Substitutions at an antibody interface with a DUF7352 protein

The starting design is an antibody Fv that sits with loops from both chains against a DUF7352 domain-containing protein from Bacillaceae.

Target sequence: MKSIFKYNLKLVLTQNLELPEGAKVLSVANQKDQLVLWAIVDPKVKEMDDYTVVIGTTGDPLLDTASYMDFIGTVMFDNDTFVAHVFCEKL

Starting design: VH: QVQLVQSGAEVKKPGASVKVSCKASGYTFTIYWINWVRQAPGQGLEWMGEINMNFRYTYYDEKFQGRVTMTRDTSISTAYMELSRLRSDDTAVYYCARSESFGDSGAAYWGQGTTVTVSS VL: DIQMTQSPSFLSASVGDRVTITCRASQSIDSYLAWYQQKPEKAPKRLIYKASTLDSGVPSRFSGSGSGTEFTLTISSLQPEDFATYYCQQGVSLPFTFGQGTKLEIK

The two are predicted to dock like this:
């Protein structure tokens, strides 16, 4: 049986994220100032896959590799003055 | 103009704790972090962790995990770093430093440093 | 963790010399490198960010270059006030590690 799980992301340029094997990344959101990622997972799966998450801000240079990664969504903070664009790729 | 002012020097015995403060002044239009960086005598700079001054994000270098606590009081624009179970090799100057956005450009503003001496 | 290795660790030079300090990252950091100058008993001062962008008020004799894993700080004509220790720092991923430092002294 698959479920949708929430994963907290860091407010950093790059980070590693581990998800159960076979996970499907859905979306990102701002939940009470916490950047979160939602994914479909099978809770019984013990094996983990590594994902790279890259975050860019509007108007700033983007990491070279991010242009080839899956775009997941845009999240706004601080009365829409801090804007995070989230990219994700399975390693 | 952005300024960071730290609390004064401390002398501690092994096993004690120390809490250093860092008051930020000056106006800002973006999210910012207070980083804590230490420097043992004659040694290089060592990043310890950071705390966001807008939101509830705090990150520590793994080597300090379990001994360091970074907190903030946003009403007075002040960050704190507490290091517990002090050892002689924790003797260092402790700096606070301000970075912006993701901290990806490093820190443009630095406090004056706080000397912590740990001796028996 | 991304390791940052500076070379040389120690450099002796004369006023007027062109000086180059290198910083190598253990994995790509794109252009997210900062350079700092630190004088004895003083806090570090950021000179350069994003590998090549000079901070406001930094003399134009300082320049930075590189991307990926190899970076250089260059002082085109060394001045007496440039004798200090220089550090690089990566800003791409936690923890934001520093290089071990390069001490630049007068010959």
């Amino acid at each position: 049986m698959k479920s949708i799980f929430k994963y907290n992301l860091k407010l950093v340029l790059t980070q590693n994220l581990e998800l159960p094997e076979g996970a499907k990344v859905l979306s990102v959101a701002n939940q009470k100032d916490q950047l979160v990622l939602w994914a479909i997972v099978d809770p019984k799966v013990k094996e983990m896959d590594d994902y790279t998450v890259v975050i860019g801000t509007t108007g700033d240079p983007l990491l070279d590799t991010a242009s080839y990664m899956d775009f997941i969504g845009t999240v706004m903070f601080d009365n829409d003055t801090f804007v995070a664009h989230v990219f994700c790729e399975k390693l | 103009q952005v300024q960071l002012v730290q609390s004064g020097a401390e002398v501690k015995k092994p096993g004690a704790s120390v809490k250093v403060s860092c008051k930020a002044s000056g106006y800002t239009f973006t999210i910012y972090w207070i980083n804590w960086v230490r420097q043992a005598p004659g040694q290089g700079l060592e990043w310890m962790g950071e705390i966001n001054m807008n939101f509830r994000y705090t990150y520590y270098d793994e080597k300090f995990q379990g001994r360091v606590t970074m907190t903030r009081d946003t009403s007075i624009s002040t960050a704190y770093m507490e290091l517990s179970r002090l050892r002689s090799d924790d003797t260092a100057v402790y700096y606070c430093a301000r970075s912006e956005s993701f901290g990806d450009s490093g820190a443009a503003y630095w406090g004056q440093g706080t000397t912590v001496t740990v001796s028996s | 963790d991304i390791q940052m290795t500076q070379s040389p660790s120690f450099l002796s030079a004369s006023v007027g010399d062109r000086v180059t300090i290198t910083c190598r990252a253990s994995q790509s950091i794109d252009s997210y490198l900062a350079w700092y100058q630190q004088k004895p008993e003083k806090a570090p001062k950021r000179l350069i960010y994003k590998a090549s962008t000079l901070d406001s008020g930094v003399p134009s004799r300082f320049s930075g270059s590189g991307s990926g894993t190899e970076f250089t700080l260059t002082i085109s004509s060394l001045q007496p006030e440039d004798f200090a220790t220089y550090y690089c720092q990566q800003g791409v991923s936690l923890p934001f590690t520093f290089g071990q430092g390069t001490k630049l002294e007068i010959k």

Numbering is sequential along each chain, and antibody residues are marked heavy or light. Heavy F102, in CDR-H3, lies against a largely hydrophobic patch formed by target L11, V12, L13, I55, T57 and F82. CDR-H2 reaches target K10, D33 and F77, while the light chain covers target L13 and L63. All structures and outcomes here are computed predictions, with no assay behind them.

The first mutant, heavy Y59V with light D30P, is predicted to destabilize the complex greatly. Heavy Y59 lies against target K10 and V12 and hydrogen-bonds to the L11 backbone, whereas valine only grazes K10. The proline stays on target L63 but, lacking a polar side chain or amide hydrogen, makes no bond to the D64 backbone. The pose shifts, and either substitution could be responsible.

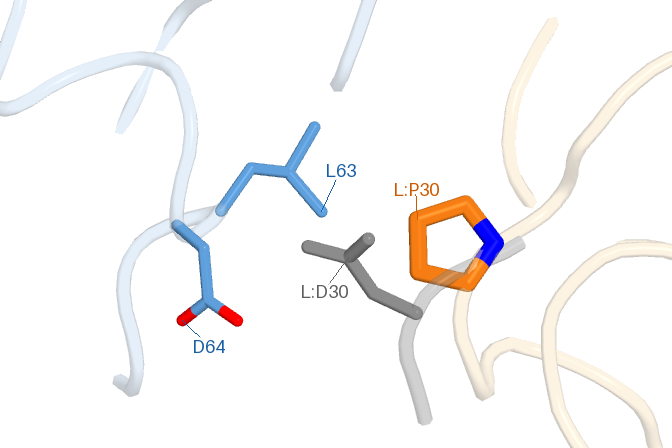
Light D30P beside target L63 and D64, with the old side chain gray, the new one orange and target residues blue. Dashes in these pictures mark polar contacts in a single prediction; the description keeps to bonds found in a majority of the models.

Heavy F55W/Y57D with light Y32N/S93R underperforms badly in silico. No reliable pose emerges, so only the old contacts can be read. Heavy Y57 bonds to the backbone of target D33 and L35, and light Y32 covers target L13 and L63. Losing both rings, and placing an acid near target D33, may contribute.

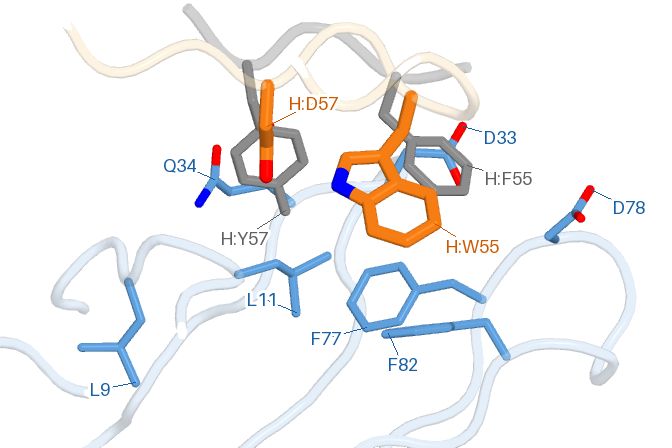
Heavy F55W/Y57D with target residues including L11, D33, F77 and D78.

Predicted binding is also sharply reduced for heavy F102L with light V92Y, which cannot be placed with confidence. Leucine offers the hydrophobic patch less surface, while tyrosine adds bulk where light V92 meets target L13 and L63. This pair alone cannot separate the two effects.

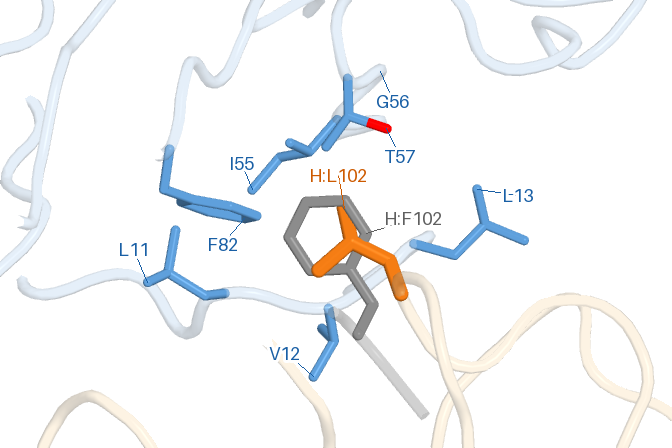
Heavy F102L among target L11, V12, L13, I55, T57 and F82.

Heavy F55I with light L94Y is predicted to stabilize the complex and becomes the best design so far. Isoleucine keeps the ring's contacts with target D33, F77 and D78, and the larger tyrosine reaches target K10 as well as V12. Nearby, heavy Y57 moves its hydrogen bonding to the target L11 backbone, and the heavy R56 backbone engages target D33 and Q34. The gain cannot be assigned to either substitution alone.

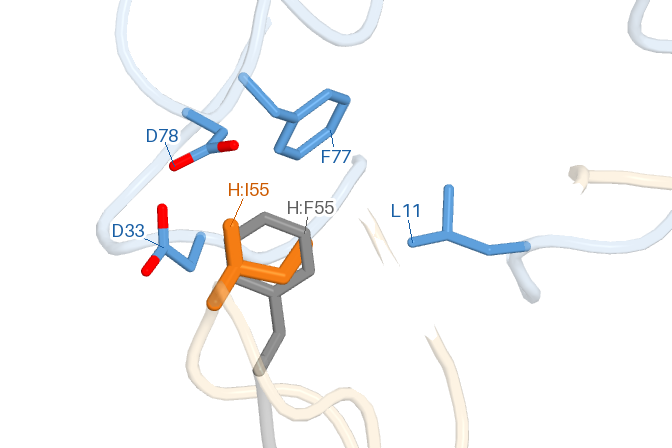
Heavy F55I beside target L11, D33, F77 and D78.

On that background, light Y32F improves predicted binding and is carried forward. Removing the hydroxyl gives up a hydrogen bond to the target P61 backbone, but the ring now rests on P61 along with L13 and L63. This nonpolar surface seems to reward packing more than that bond.

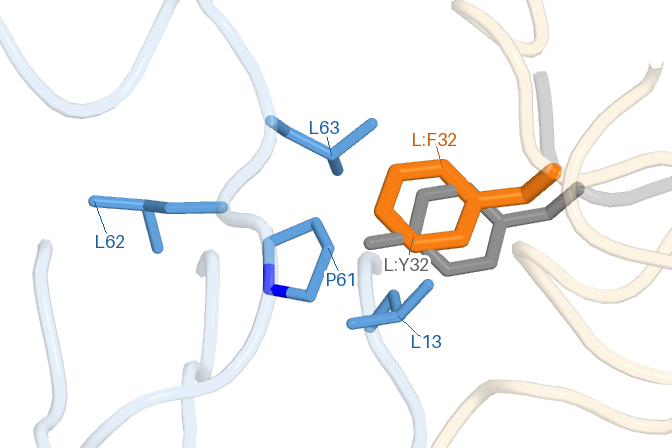
Light Y32F with target L13, P61, L62 and L63.

Heavy N52F leaves predicted binding essentially unchanged and is not kept. The asparagine has no lasting target contact, whereas phenylalanine reaches target L11 and F82. Heavy R56 meanwhile loses its packing against target D33, which may offset the new contacts.

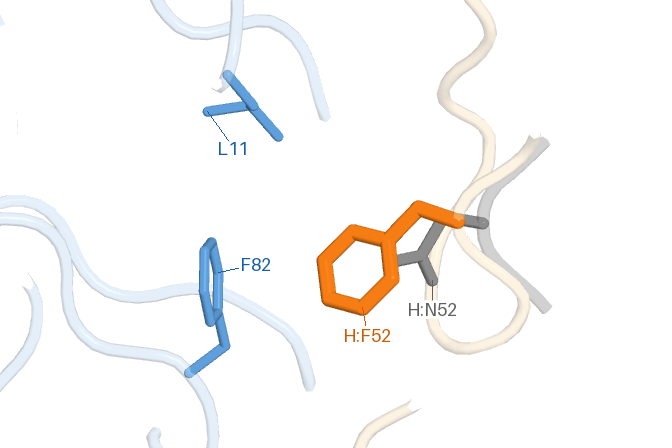
Heavy N52F near target L11 and F82.

Heavy F102Q with light D30E/V92P/F96M falls far below the best design so far in silico, and its pose is uncertain. Glutamine brings a polar amide to the hydrophobic patch. Light V92 pairs backbone to backbone with target L13 and T14, an arrangement that proline could disrupt. Both are plausible causes, though neither is isolated.

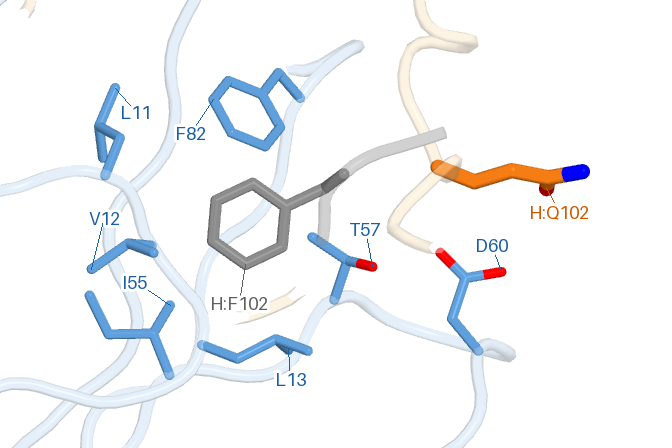
Heavy F102Q, laid onto the earlier design's pose, with target residues including L11, L13, I55 and F82.

For heavy I31T/F102G, a large destabilization is predicted, with no dependable pose. Glycine removes the whole side chain from the patch, and threonine replaces a nonpolar neighbour of target F82. Lost hydrophobic burial is the likely cost.

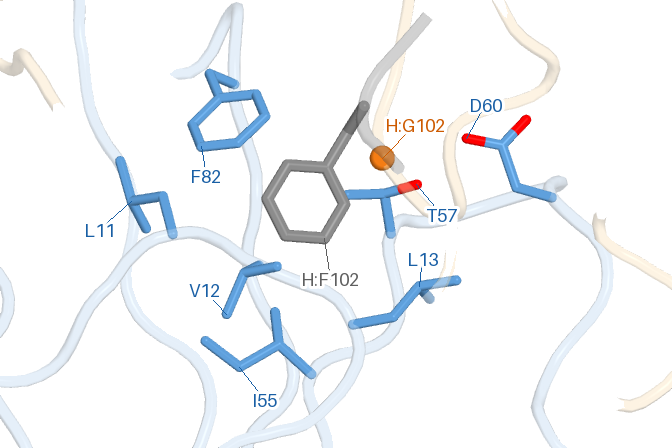
Heavy F102G facing target L11, V12, L13, I55, T57 and F82.

Heavy R56H/F102A strongly reduces predicted binding, again leaving the placement unresolved. A methyl group probably cannot span the patch, and histidine, shorter and mostly neutral, is unlikely to preserve the salt bridge between heavy R56 and target D33.

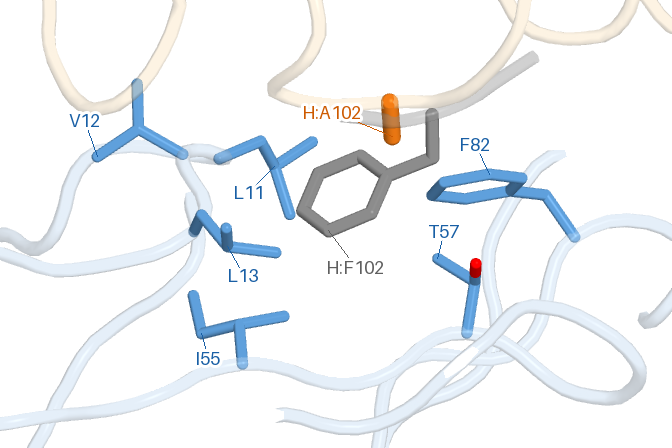
Heavy F102A with target L11, V12, L13, I55, T57 and F82.

Heavy F29P/I31V/N52F/S101H outperforms the best design so far in silico and replaces it. Heavy F52 gains a contact with target F82, and heavy T30 settles on target T81. Heavy V31 only brushes those two residues, heavy H101 just reaches target D60, and heavy position 29 stays off the interface. Heavy R56 loosens its hold on target D33 and Q34. Since N52F alone is neutral, the gain appears to need at least one companion substitution, perhaps through a reshaped CDR-H1.

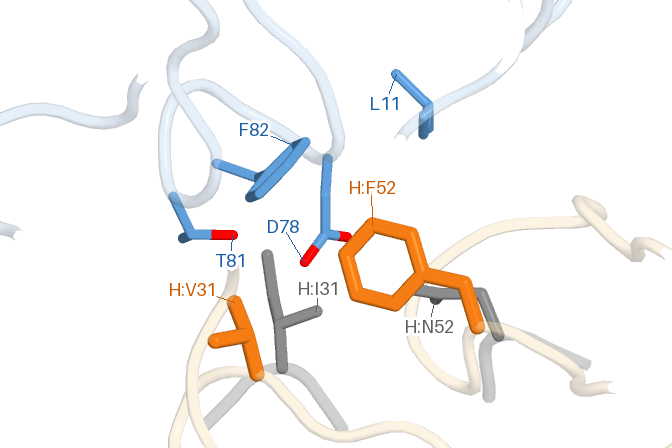
Heavy I31V/N52F beside target L11, D78, T81 and F82.

Heavy W33Y is predicted to destabilize this new complex. Both rings touch target F82, but heavy N54 trades its hydrogen bond with target D78 for one with T81, and heavy I55 leaves target D33. Despite added contacts in CDR-H3, the smaller ring may support the neighbouring CDR-H2 less well.

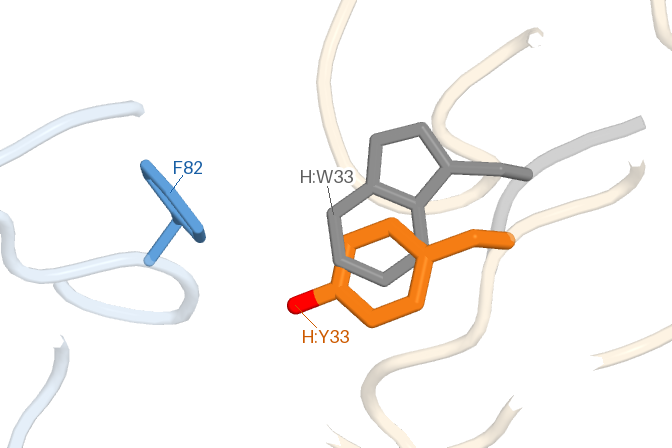
Heavy W33Y next to target F82.

Heavy F52A/R56N/F102L with light Y94L underperforms in silico. Alanine gives up target F82, heavy L102 misses target L11, and light L94 has no hydroxyl to bond to the L11 backbone. Heavy N56 forms backbone hydrogen bonds with target D33 and Q34, apparently too little to repay these scattered losses.

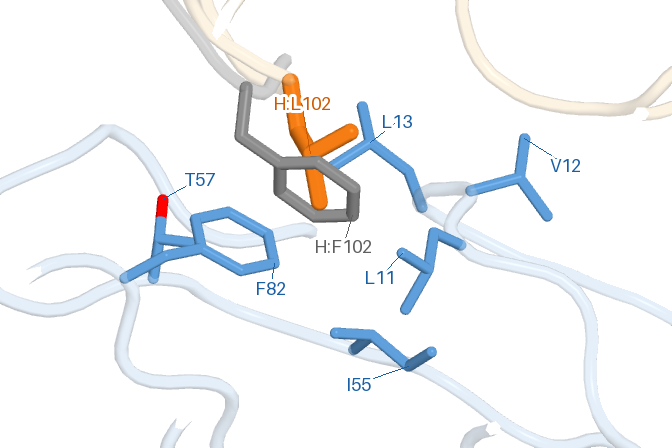
Heavy F102L beside target L11, V12, L13, I55, T57 and F82.

With light S93T, predicted binding is about the same, so serine stays. Both small hydroxyl residues lie against target T14, and threonine adds a hydrogen bond to its backbone without evident benefit.

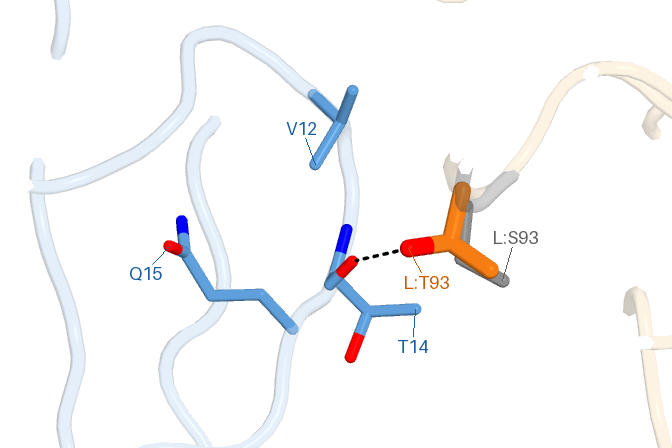
Light S93T near target V12, T14 and Q15.

Predicted binding is reduced by heavy Y57M/F102Y. Methionine touches target L11 and F77 but loses the hydrogen bond to the L11 backbone. Heavy Y102 retains the patch and adds bonds to the backbone of target V12, L13 and I55. The loss may reflect the missing heavy Y57 or the cost of burying a hydroxyl; the contacts do not settle which.

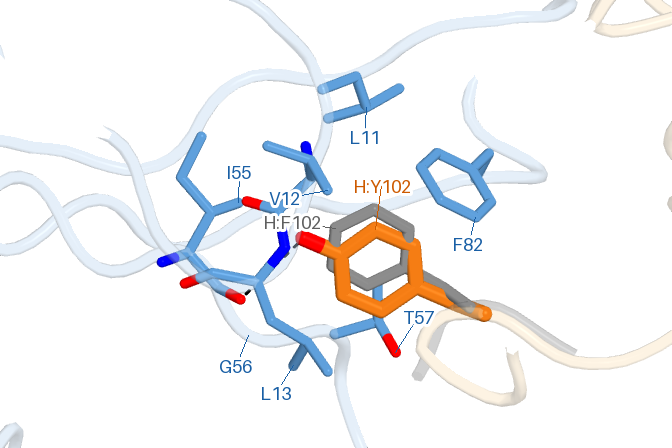
Heavy F102Y among target L11, V12, L13, I55, G56, T57 and F82.

Heavy S99T/F102L performs on a par with the best design so far in silico and is not adopted. Neither residue at heavy position 99 holds a target contact, and here leucine reaches the same patch residues as phenylalanine, including target L11. An aromatic ring thus seems dispensable in this setting, suggesting that the earlier F102L mutants suffer from their other substitutions or their background.

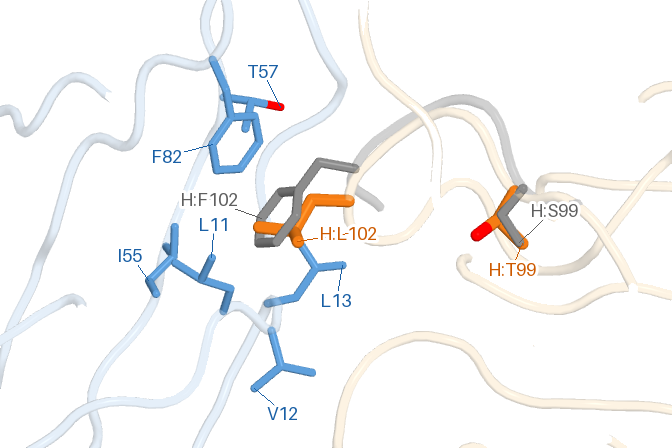
Heavy S99T/F102L with target L11, V12, L13, I55, T57 and F82.

Heavy F52V with light G91M/V92N/Y94W is predicted to destabilize the complex severely, and no credible pose is found. It shrinks a neighbour of target F82 and alters the CDR-L3 segment that runs along target K10 to T14. Added bulk and polarity may disturb the close backbone pairing there.

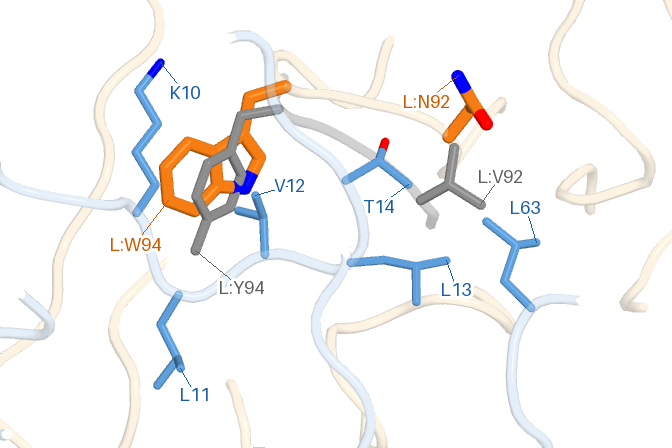
Light V92N/Y94W beside target K10 to T14 and L63.

The best design overall carries heavy F29P/I31V/N52F/F55I/S101H and light Y32F/L94Y, and it far outperforms the starting design in silico.

Final design: VH: QVQLVQSGAEVKKPGASVKVSCKASGYTPTVYWINWVRQAPGQGLEWMGEIFMNIRYTYYDEKFQGRVTMTRDTSISTAYMELSRLRSDDTAVYYCARSEHFGDSGAAYWGQGTTVTVSS VL: DIQMTQSPSFLSASVGDRVTITCRASQSIDSFLAWYQQKPEKAPKRLIYKASTLDSGVPSRFSGSGSGTEFTLTISSLQPEDFATYYCQQGVSYPFTFGQGTKLEIK

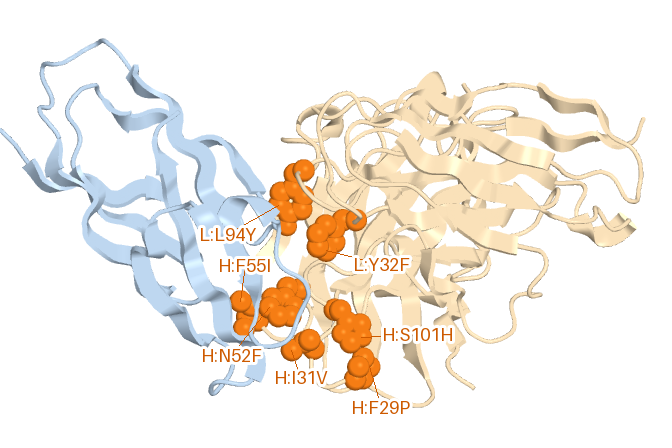
The whole final complex, with the target pale blue, the binder pale orange and side chains that differ from the start as orange spheres.

The predictions favor a large nonpolar side chain at heavy position 102, covering target L11, V12, L13, I55, T57 and F82. Phenylalanine serves, and leucine can in one context. Around target F82 they favor tryptophan over tyrosine at heavy position 33 and accommodate phenylalanine at heavy position 52. Heavy N54 and Y57 supply hydrogen bonds to target D78 and the L11 backbone, while isoleucine suffices at heavy position 55.

On the light chain, the favored design has phenylalanine at position 32 against target L13, P61 and L63, valine at 92 paired with the target L13 and T14 backbone, and tyrosine at 94 across target K10 and V12. Although the evidence comes from combined substitutions, the predictions argue against tiny or polar residues at heavy position 102, against replacing heavy Y57 or Y59, and against disturbing light V92. Overall they favor well-fitted nonpolar packing with the backbone pairing intact, and extra hydrogen bonds alone bring no predicted gain.